Side-chain swaps in a nanobody modelled against a DUF5678 domain

The target was a DUF5678 domain-containing protein from a Planctomycetota bacterium, possibly one domain of a longer chain. The site combined the target's N-terminus, several helices and an exposed stretch of strand. The binder was a 118-residue nanobody, numbered here sequentially rather than by an antibody scheme. Nothing was measured: the structures, and the effect of each swap, were inferred from computational predictions.

Target sequence: MISAEFRANRQNFPEAELEKYRGHWVAFRADGRSIIAHAATIEDLQQRLAEQSHKPDEVVVERVLDEDSCLGAEEL

Starting nanobody: QVKLEESGGGLVQAGGSLRLSCAASGSISNNTIMGWFRQAPGKEREFVADINSYTGYTYYADSVKGRFTIYRDNYKNTVYLQMNSLKPEDTAVYYCNAYVTTTGEEYWGQGTQVTVSS

Predicted starting complex, target first:
């Protein structure tokens, strides 16, 4: 389900927003424009998505790496 | 870097089944989506199915829903496409694809021919 729209929006997604979720799992909208949920573990994220009535095909999940350098703090 | 090797293509009668395999060599991260595209002669390459290699979430093109199943092995290095109820319209070269969501890196296999005869 990785659309061209998701690919473009994800690659342009602000690093400062991703920094908020460092070491967590996030769920992007299928179009990649926003993060709609997050959790410390994939199991918790899947539960939150179900509680919000989001189907697996409506989101793209990703673990935000905790070893990445955060450049967004200076750019905020 | 990742290298993808497809196998399992061939000739099959309409209504038959095939299983494609795509083995990834090299490091596969949690943020890798693996899947299949196909291209028939004279047509644009089209999406078939993908799977998140870590979570197991799957997606299918409408044209294959209910007939094709994508799944992965326990080591998450190999992705399979089980193709059932094959139709002549499924005839194409099937390409394995890997997409790393965090970096935007994309890898393609060499393709494997699937031919469905009536």
């Amino acid at each position: 389900m990785i659309s061209a729209e998701f690919r473009a929006n994800r690659q342009n997604f602000p690093e400062a927003e991703l920094e908020k979720y460092r070491g967590h799992w996030v769920a992007f909208r299928a179009d990649g424009r926003s993060i709609i949920a997050h959790a410390a573990t994939i199991e918790d994220l899947q539960q939150r998505l179900a509680e919000q009535s989001h189907k697996p095909d409506e989101v793209v999940v990703e673990r935000v790496l905790d070893e990445d350098s955060c450049l967004g703090a200076e750019e905020l | 870097q990742v290298k993808l090797e497809e196998s399992g293509g061939g000739l099959v009668q309409a209504g038959g089944s095939l299983r494609l395999s795509c083995a990834a060599s090299g490091s596969i991260s949690n943020n890798t989506i693996m899947g299949w595209f196909r291209q028939a002669p004279g047509k644009e390459r089209e999406f078939v199915a993908d799977i998140n290699s870590y979570t197991g979430y799957t997606y299918y093109a409408d044209s294959v829903k209910g007939r094709f199943t994508i799944y992965r092995d326990n080591y998450k290095n190999t992705v399979y496409l089980q193709m059932n109820s094959l139709k002549p319209e499924d005839t194409a070269v099937y390409y394995c694809n890997a997409y790393v969501t965090t970096t935007g890196e994309e890898y393609w296999g060499q393709g494997t021919q699937v031919t469905v005869s009536s």

In the starting model, the binder's CDR1 met target Ile2, Glu62 and Arg63. CDR2 reached target Met1, Trp25, Ile42, Gln46 and the stretch from Pro56 to Val61, while CDR3 contacted Ile2, Arg7, Gln11 and Glu62. Every swap was made in the binder and compared with the best design so far.

Swapping tyrosine 99 to valine, in CDR3, gave a predicted loss. The tyrosine had lain against target Ile2 and Arg7 and hydrogen-bonded to Gln11. The variant could not be placed reliably on the target, perhaps because valine is too short to span these residues and has no hydroxyl.

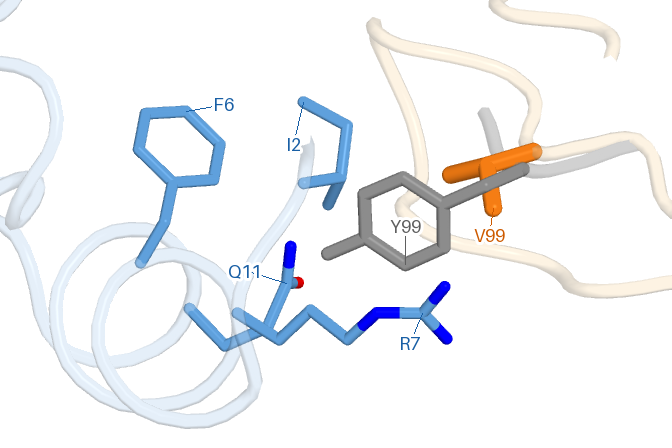
Tyrosine 99 to valine, overlaid on the earlier pose near target Ile2, Arg7 and Gln11, with the old side chain gray, the new one orange and target residues blue. Dashes in these pictures mark polar contacts in a single prediction; the text counts only contacts that most of the models share.

With tyrosine 57 to arginine, in CDR2, the modelled interface deteriorated. Tyr57 had hydrogen-bonded to target Gln46 and rested on Gln46, Pro56 and Val61. No dependable complex emerged, and a flexible, charged chain may be a poor substitute for a flat ring on this partly nonpolar patch.

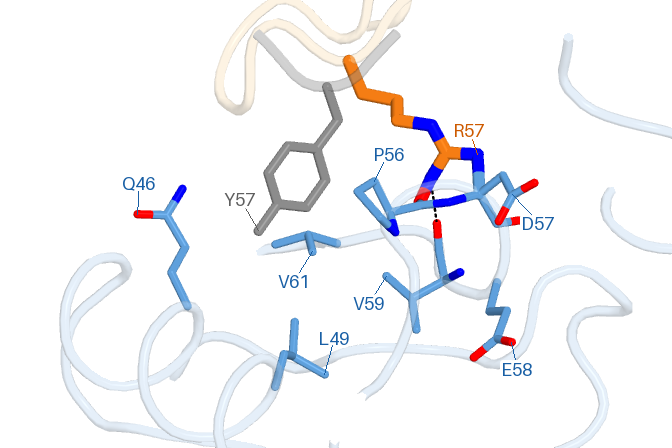
Tyrosine 57 to arginine, with target Gln46, Pro56, Asp57 and Val61.

The tyrosine 99 to isoleucine variant scored below the starting design, and its position on the target was uncertain. Isoleucine is larger than valine but still cannot hydrogen-bond to target Gln11. Aliphatic bulk apparently did not replace the ring against Ile2 and Arg7.

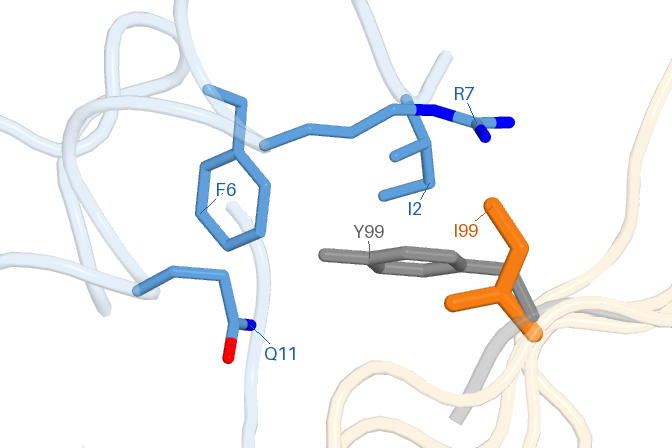
Tyrosine 99 to isoleucine, superimposed on the earlier pose beside target Ile2, Phe6, Arg7 and Gln11.

Changing asparagine 31 to tyrosine, in CDR1, was predicted to diminish binding. The asparagine had sat against target Glu62 and Arg63 and hydrogen-bonded to the Arg63 backbone. The variant had no well-defined placement, possibly because a long ring cannot put its polar group where the compact amide had been.

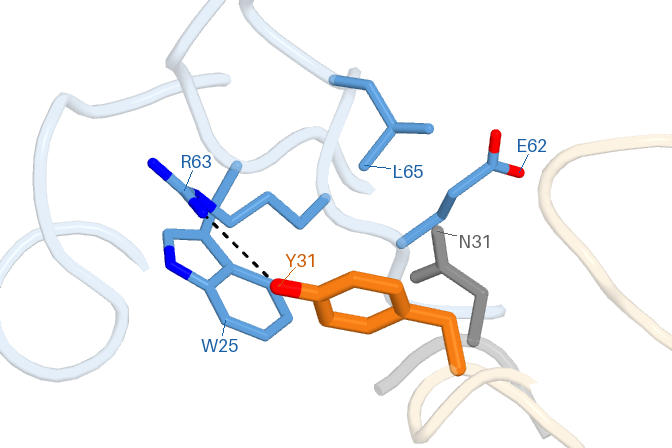
Asparagine 31 to tyrosine, near target Trp25, Glu62 and Arg63.

Predicted affinity was lower after swapping threonine 55 to asparagine in CDR2. Thr55 had nestled against target Ile42 and Val61, both hydrophobic. Trading its methyl-bearing branch for a polar amide probably suited them poorly, although the resulting model was too uncertain to show this.

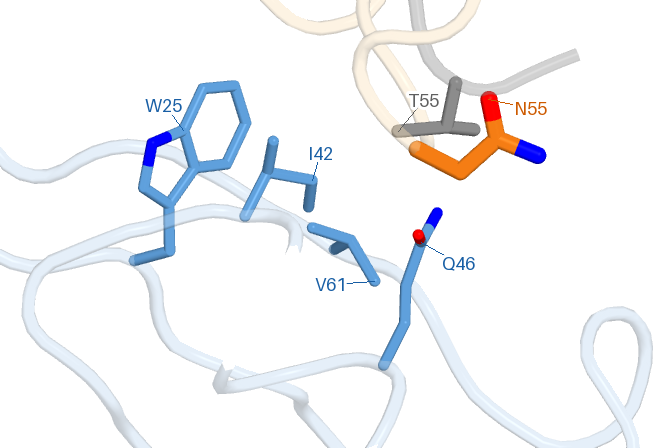
Threonine 55 to asparagine, with target Ile42, Gln46 and Val61.

Threonine 102 to leucine, in CDR3, produced a predicted loss. The threonine had leaned on target Glu62, and the variant found no convincing orientation. A larger, wholly nonpolar side chain may have been unwelcome beside that carboxylate.

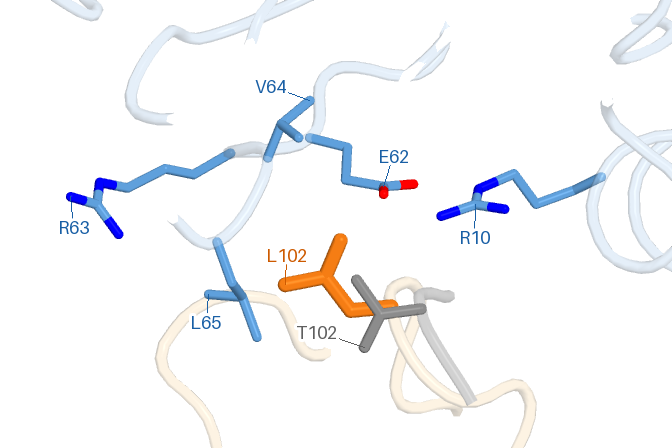
Threonine 102 to leucine, laid over the earlier pose near target Arg10, Glu62 and Arg63.

With threonine 102 to serine, the modelled interface improved. Where threonine had pressed against target Glu62, serine only grazed Arg10, Gln11 and Glu62, so the contacts offered no clear explanation. Keeping the hydroxyl while shedding a methyl may have eased the fit in these polar surroundings. Ser102 was carried forward.

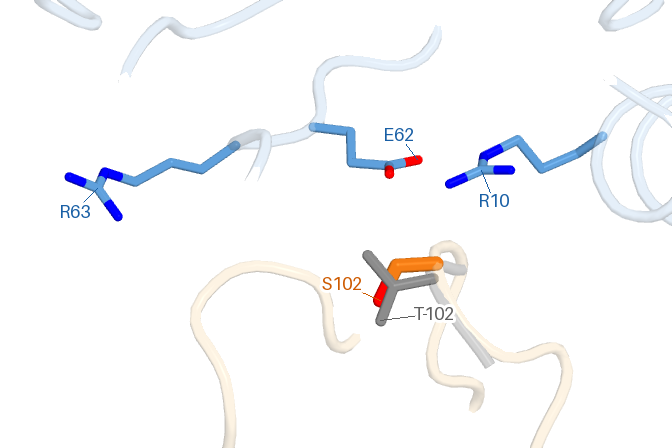
Threonine 102 to serine, with target Arg10, Glu62 and Arg63.

Swapping tyrosine 57 to phenylalanine left predicted affinity essentially unchanged. In the Ser102 design, the tyrosine's only steady partner was target Pro56, whereas phenylalanine lay against Gln46. The ring therefore seemed to matter more than its hydroxyl at this stage. Tyr57 was retained.

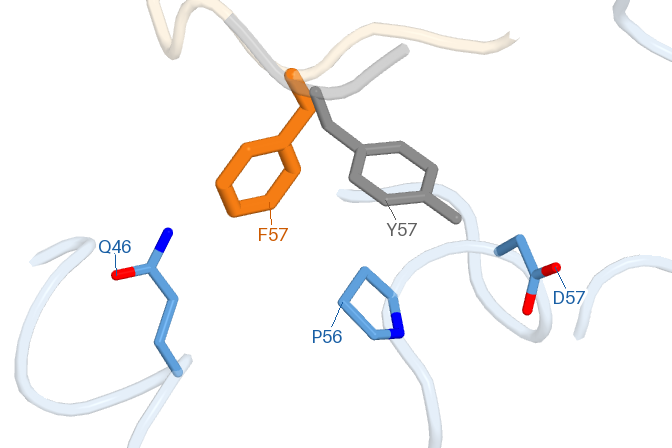
Tyrosine 57 to phenylalanine, beside target Gln46, Pro56 and Asp57.

Asparagine 31 to aspartate caused a large predicted loss. Asn31 had still been touching target Glu62 and hydrogen-bonding to the Arg63 backbone, and the variant yielded no trustworthy complex. Aspartate has nearly the same shape, but it lacks the amide's hydrogen-bond donor and would bring a negative charge close to Glu62. Either difference could have contributed.

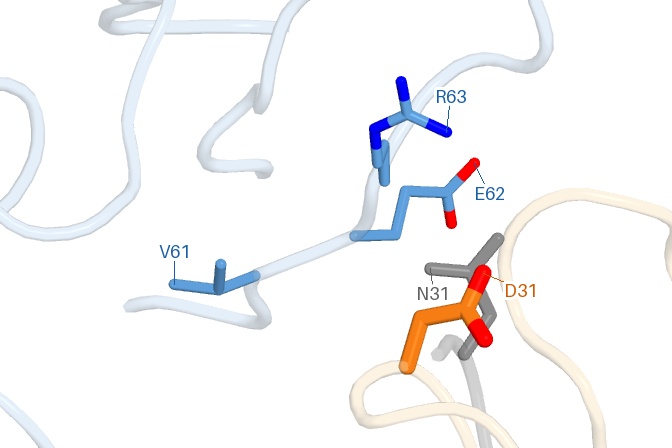
Asparagine 31 to aspartate, with target Val61, Glu62 and Arg63.

The aspartate 50 to valine variant, altered in CDR2, scored below the best design so far. Asp50 had hydrogen-bonded to the backbone of target Met1, which a valine side chain cannot do. The prediction settled on no clear arrangement, suggesting that this polar contact helped locate the target's N-terminus.

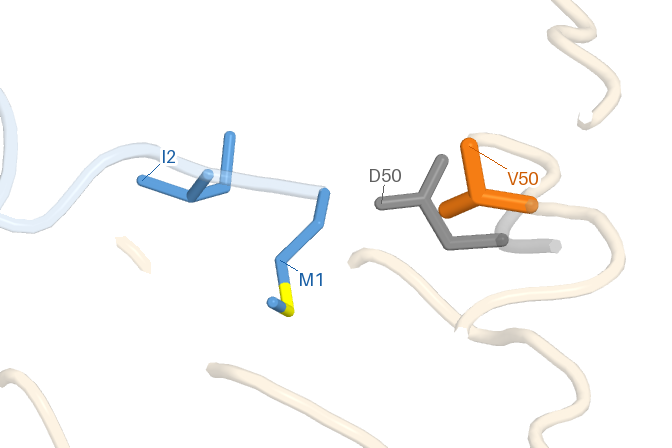
Aspartate 50 to valine, next to target Met1 and Ile2.

Replacing asparagine 31 with glycine was predicted to diminish binding and left the docking ambiguous. Glycine removes the side chain that had met target Glu62 and the Arg63 backbone, and it can also loosen a loop. Since a larger, a charged and a minimal residue had all fared worse, the neutral amide itself appeared to be important.

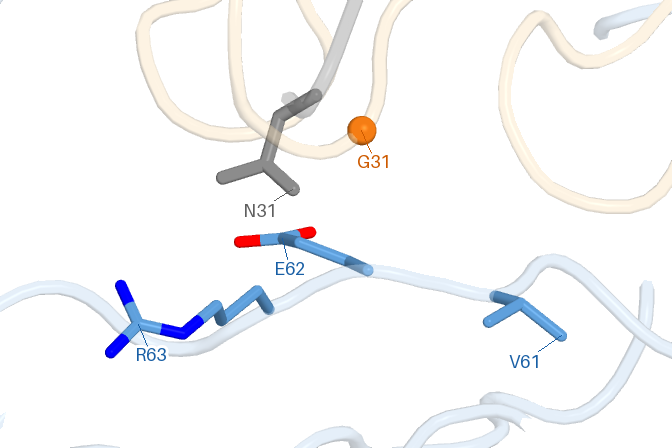
Asparagine 31 to glycine, with target Val61, Glu62 and Arg63.

The modelled interface deteriorated on swapping serine 102 to glutamate. The serine's light contacts with target Arg10, Gln11 and Glu62 gave way to an unreliable model. Glutamate might in principle pair with Arg10, but it also adds bulk and a like charge near Glu62. Together with leucine and threonine, it pointed to a preference for a small side chain here.

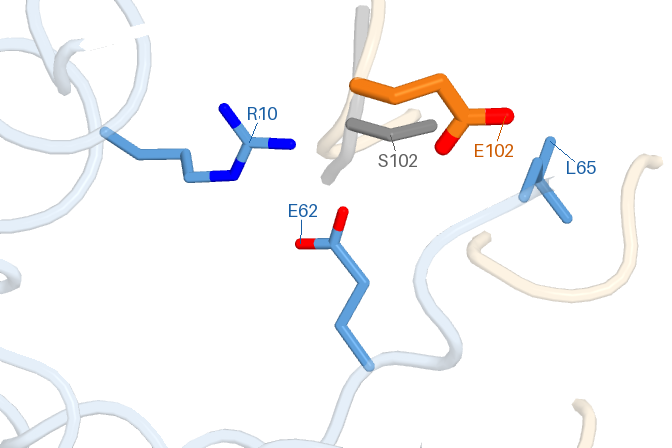
Serine 102 to glutamate, near target Arg10, Glu62 and Leu65.

For tyrosine 99 to tryptophan, predicted affinity was lower. Tyr99 had been resting on target Ile2 and Arg7, and the tryptophan variant could not be positioned with confidence. Aromatic character alone was apparently insufficient. With two smaller residues also disfavored, the space seemed to match tyrosine's particular size and shape.

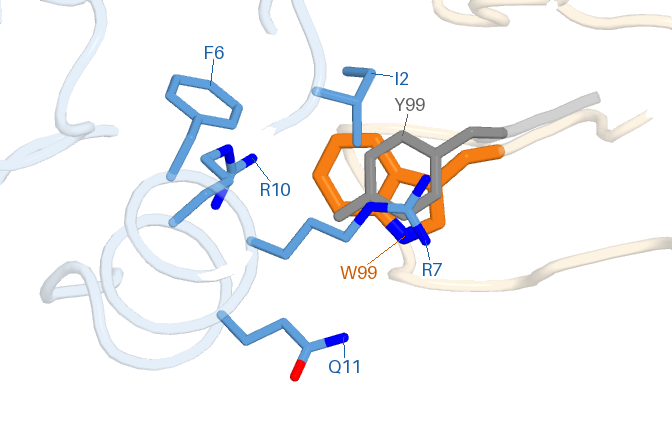
Tyrosine 99 to tryptophan, among target Ile2, Phe6, Arg7, Arg10 and Gln11.

Tyrosine 57 to isoleucine resulted in a predicted loss. The ring had been lying on target Pro56, and no secure placement was found without it. Phenylalanine had been tolerated while arginine and isoleucine had not, which suggests a need for a flat aromatic face rather than hydrophobicity alone.

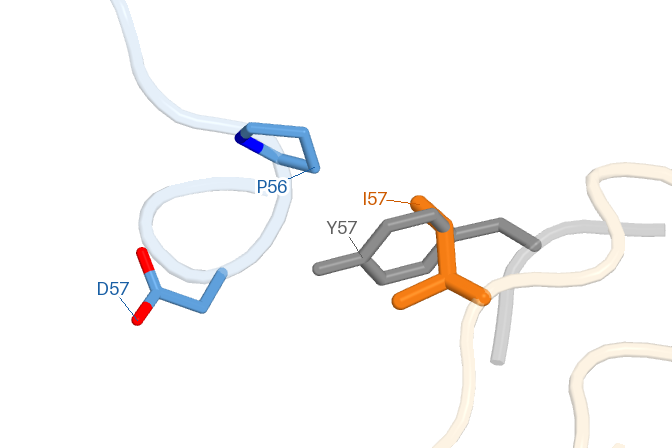
Tyrosine 57 to isoleucine, with target Pro56 and Asp57.

Swapping asparagine 52 to glutamine, in CDR2, gave a large predicted gain. Asparagine had only brushed target Val61, whereas glutamine hydrogen-bonded to the backbones of both Val59 and Val61. The extra methylene probably brought the amide within reach of the strand's exposed backbone. Elsewhere, the backbone of binder Thr55 gained a hydrogen bond to target Gln46, binder Tyr57 met target Val59, and binder Thr101 met target Val60. Gln52 joined Ser102 in the best design so far.

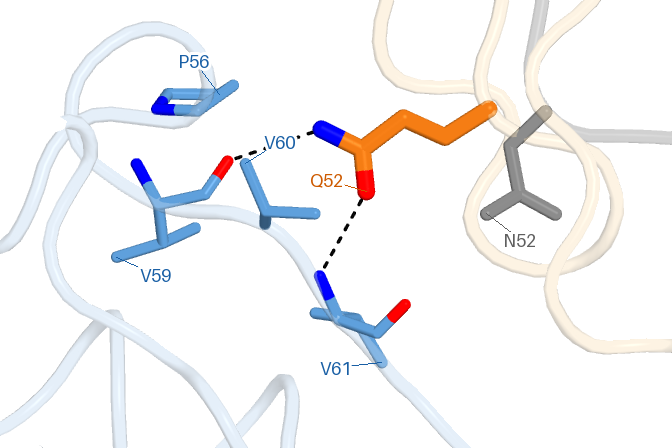
Asparagine 52 to glutamine, alongside target Pro56, Val59, Val60 and Val61.

The serine 53 to valine variant, also altered in CDR2, scored about level with the best design so far. Neither residue made a lasting contact with the target, which may explain the indifference. Binder Asp50 gained a hydrogen bond to the backbone of target Ile2, and binder Gln52 and Tyr54 picked up target Val60 and Ile42, respectively. The new contacts of binder Thr55 with Gln46 and Thr101 with Val60 disappeared. Ser53 was kept.

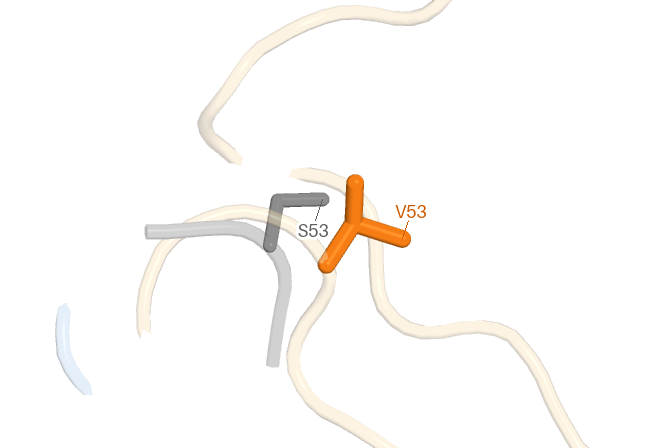
Serine 53 to valine, with no target residue near enough to be drawn.

Changing isoleucine 33 to tyrosine, in CDR1, was predicted to boost binding. Isoleucine had touched only target Ile2. Tyrosine kept that contact, extended to Val60 and hydrogen-bonded to the Val61 backbone, plausibly because it pairs a nonpolar ring with a polar tip. Binder Gln52 lost both backbone hydrogen bonds and instead rested against target Val61, and binder Thr55 lost its bond to target Gln46. Meanwhile, binder Tyr57 hydrogen-bonded to Gln46 again and binder Tyr54 met target Ile42. The contacts behind successive gains had thus been rearranged rather than simply added together. Tyr33 was carried forward.

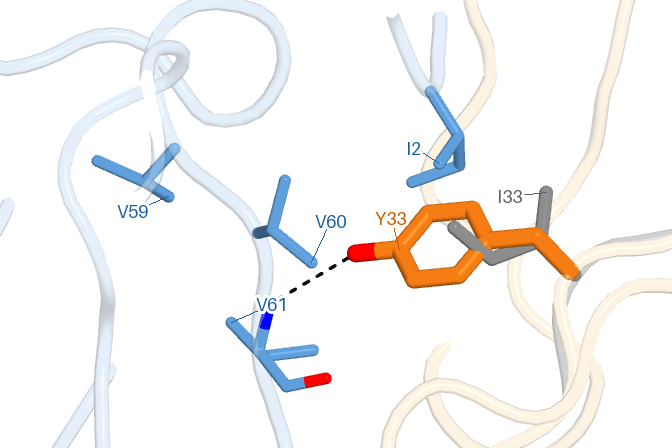
Isoleucine 33 to tyrosine, with target Ile2, Val59, Val60 and Val61.

The best design overall carried threonine 102 to serine, asparagine 52 to glutamine and isoleucine 33 to tyrosine. It scored far above the starting design, and its interface was predicted with confidence.

Final nanobody: QVKLEESGGGLVQAGGSLRLSCAASGSISNNTYMGWFRQAPGKEREFVADIQSYTGYTYYADSVKGRFTIYRDNYKNTVYLQMNSLKPEDTAVYYCNAYVTSTGEEYWGQGTQVTVSS

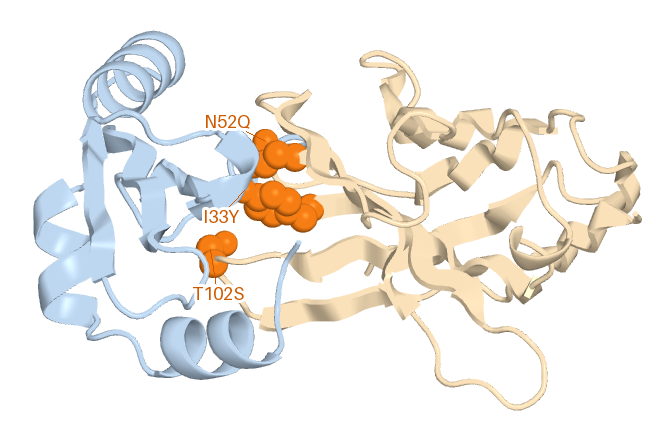
The whole final complex, with the target pale blue, the binder pale orange and the side chains that differ from the start as orange spheres.

Overall, the predictions favored side chains that could reach the backbone of the target's strand from Val59 to Arg63. In the binder, this meant a compact neutral amide at 31, tyrosine at 33 and the longer glutamine at 52, although the last kept only a packing contact once Tyr33 was present. They also favored an aromatic ring at 57 against target Gln46 and Pro56, tyrosine at 99 across Ile2, Arg7 and Gln11, aspartate at 50 for the Met1 backbone, threonine at 55 beside Ile42, and a small polar residue at 102. Position 53 accepted either serine or valine.

Other binder residues contributed to the final model but were never varied. Phe47 and Tyr59 covered target Met1, Tyr54 lay on Trp25 and Ile42, Thr101 hydrogen-bonded to Gln11 and Glu62, and Glu106 formed a salt bridge with Arg7. The predictions argued against acidic residues near target Glu62, especially at binder position 31, and against added bulk at 31 or 102. They likewise disfavored removing the side chain at 31, losing the ring at 57, changing the size of residue 99, making 50 nonpolar or placing a polar amide at 55.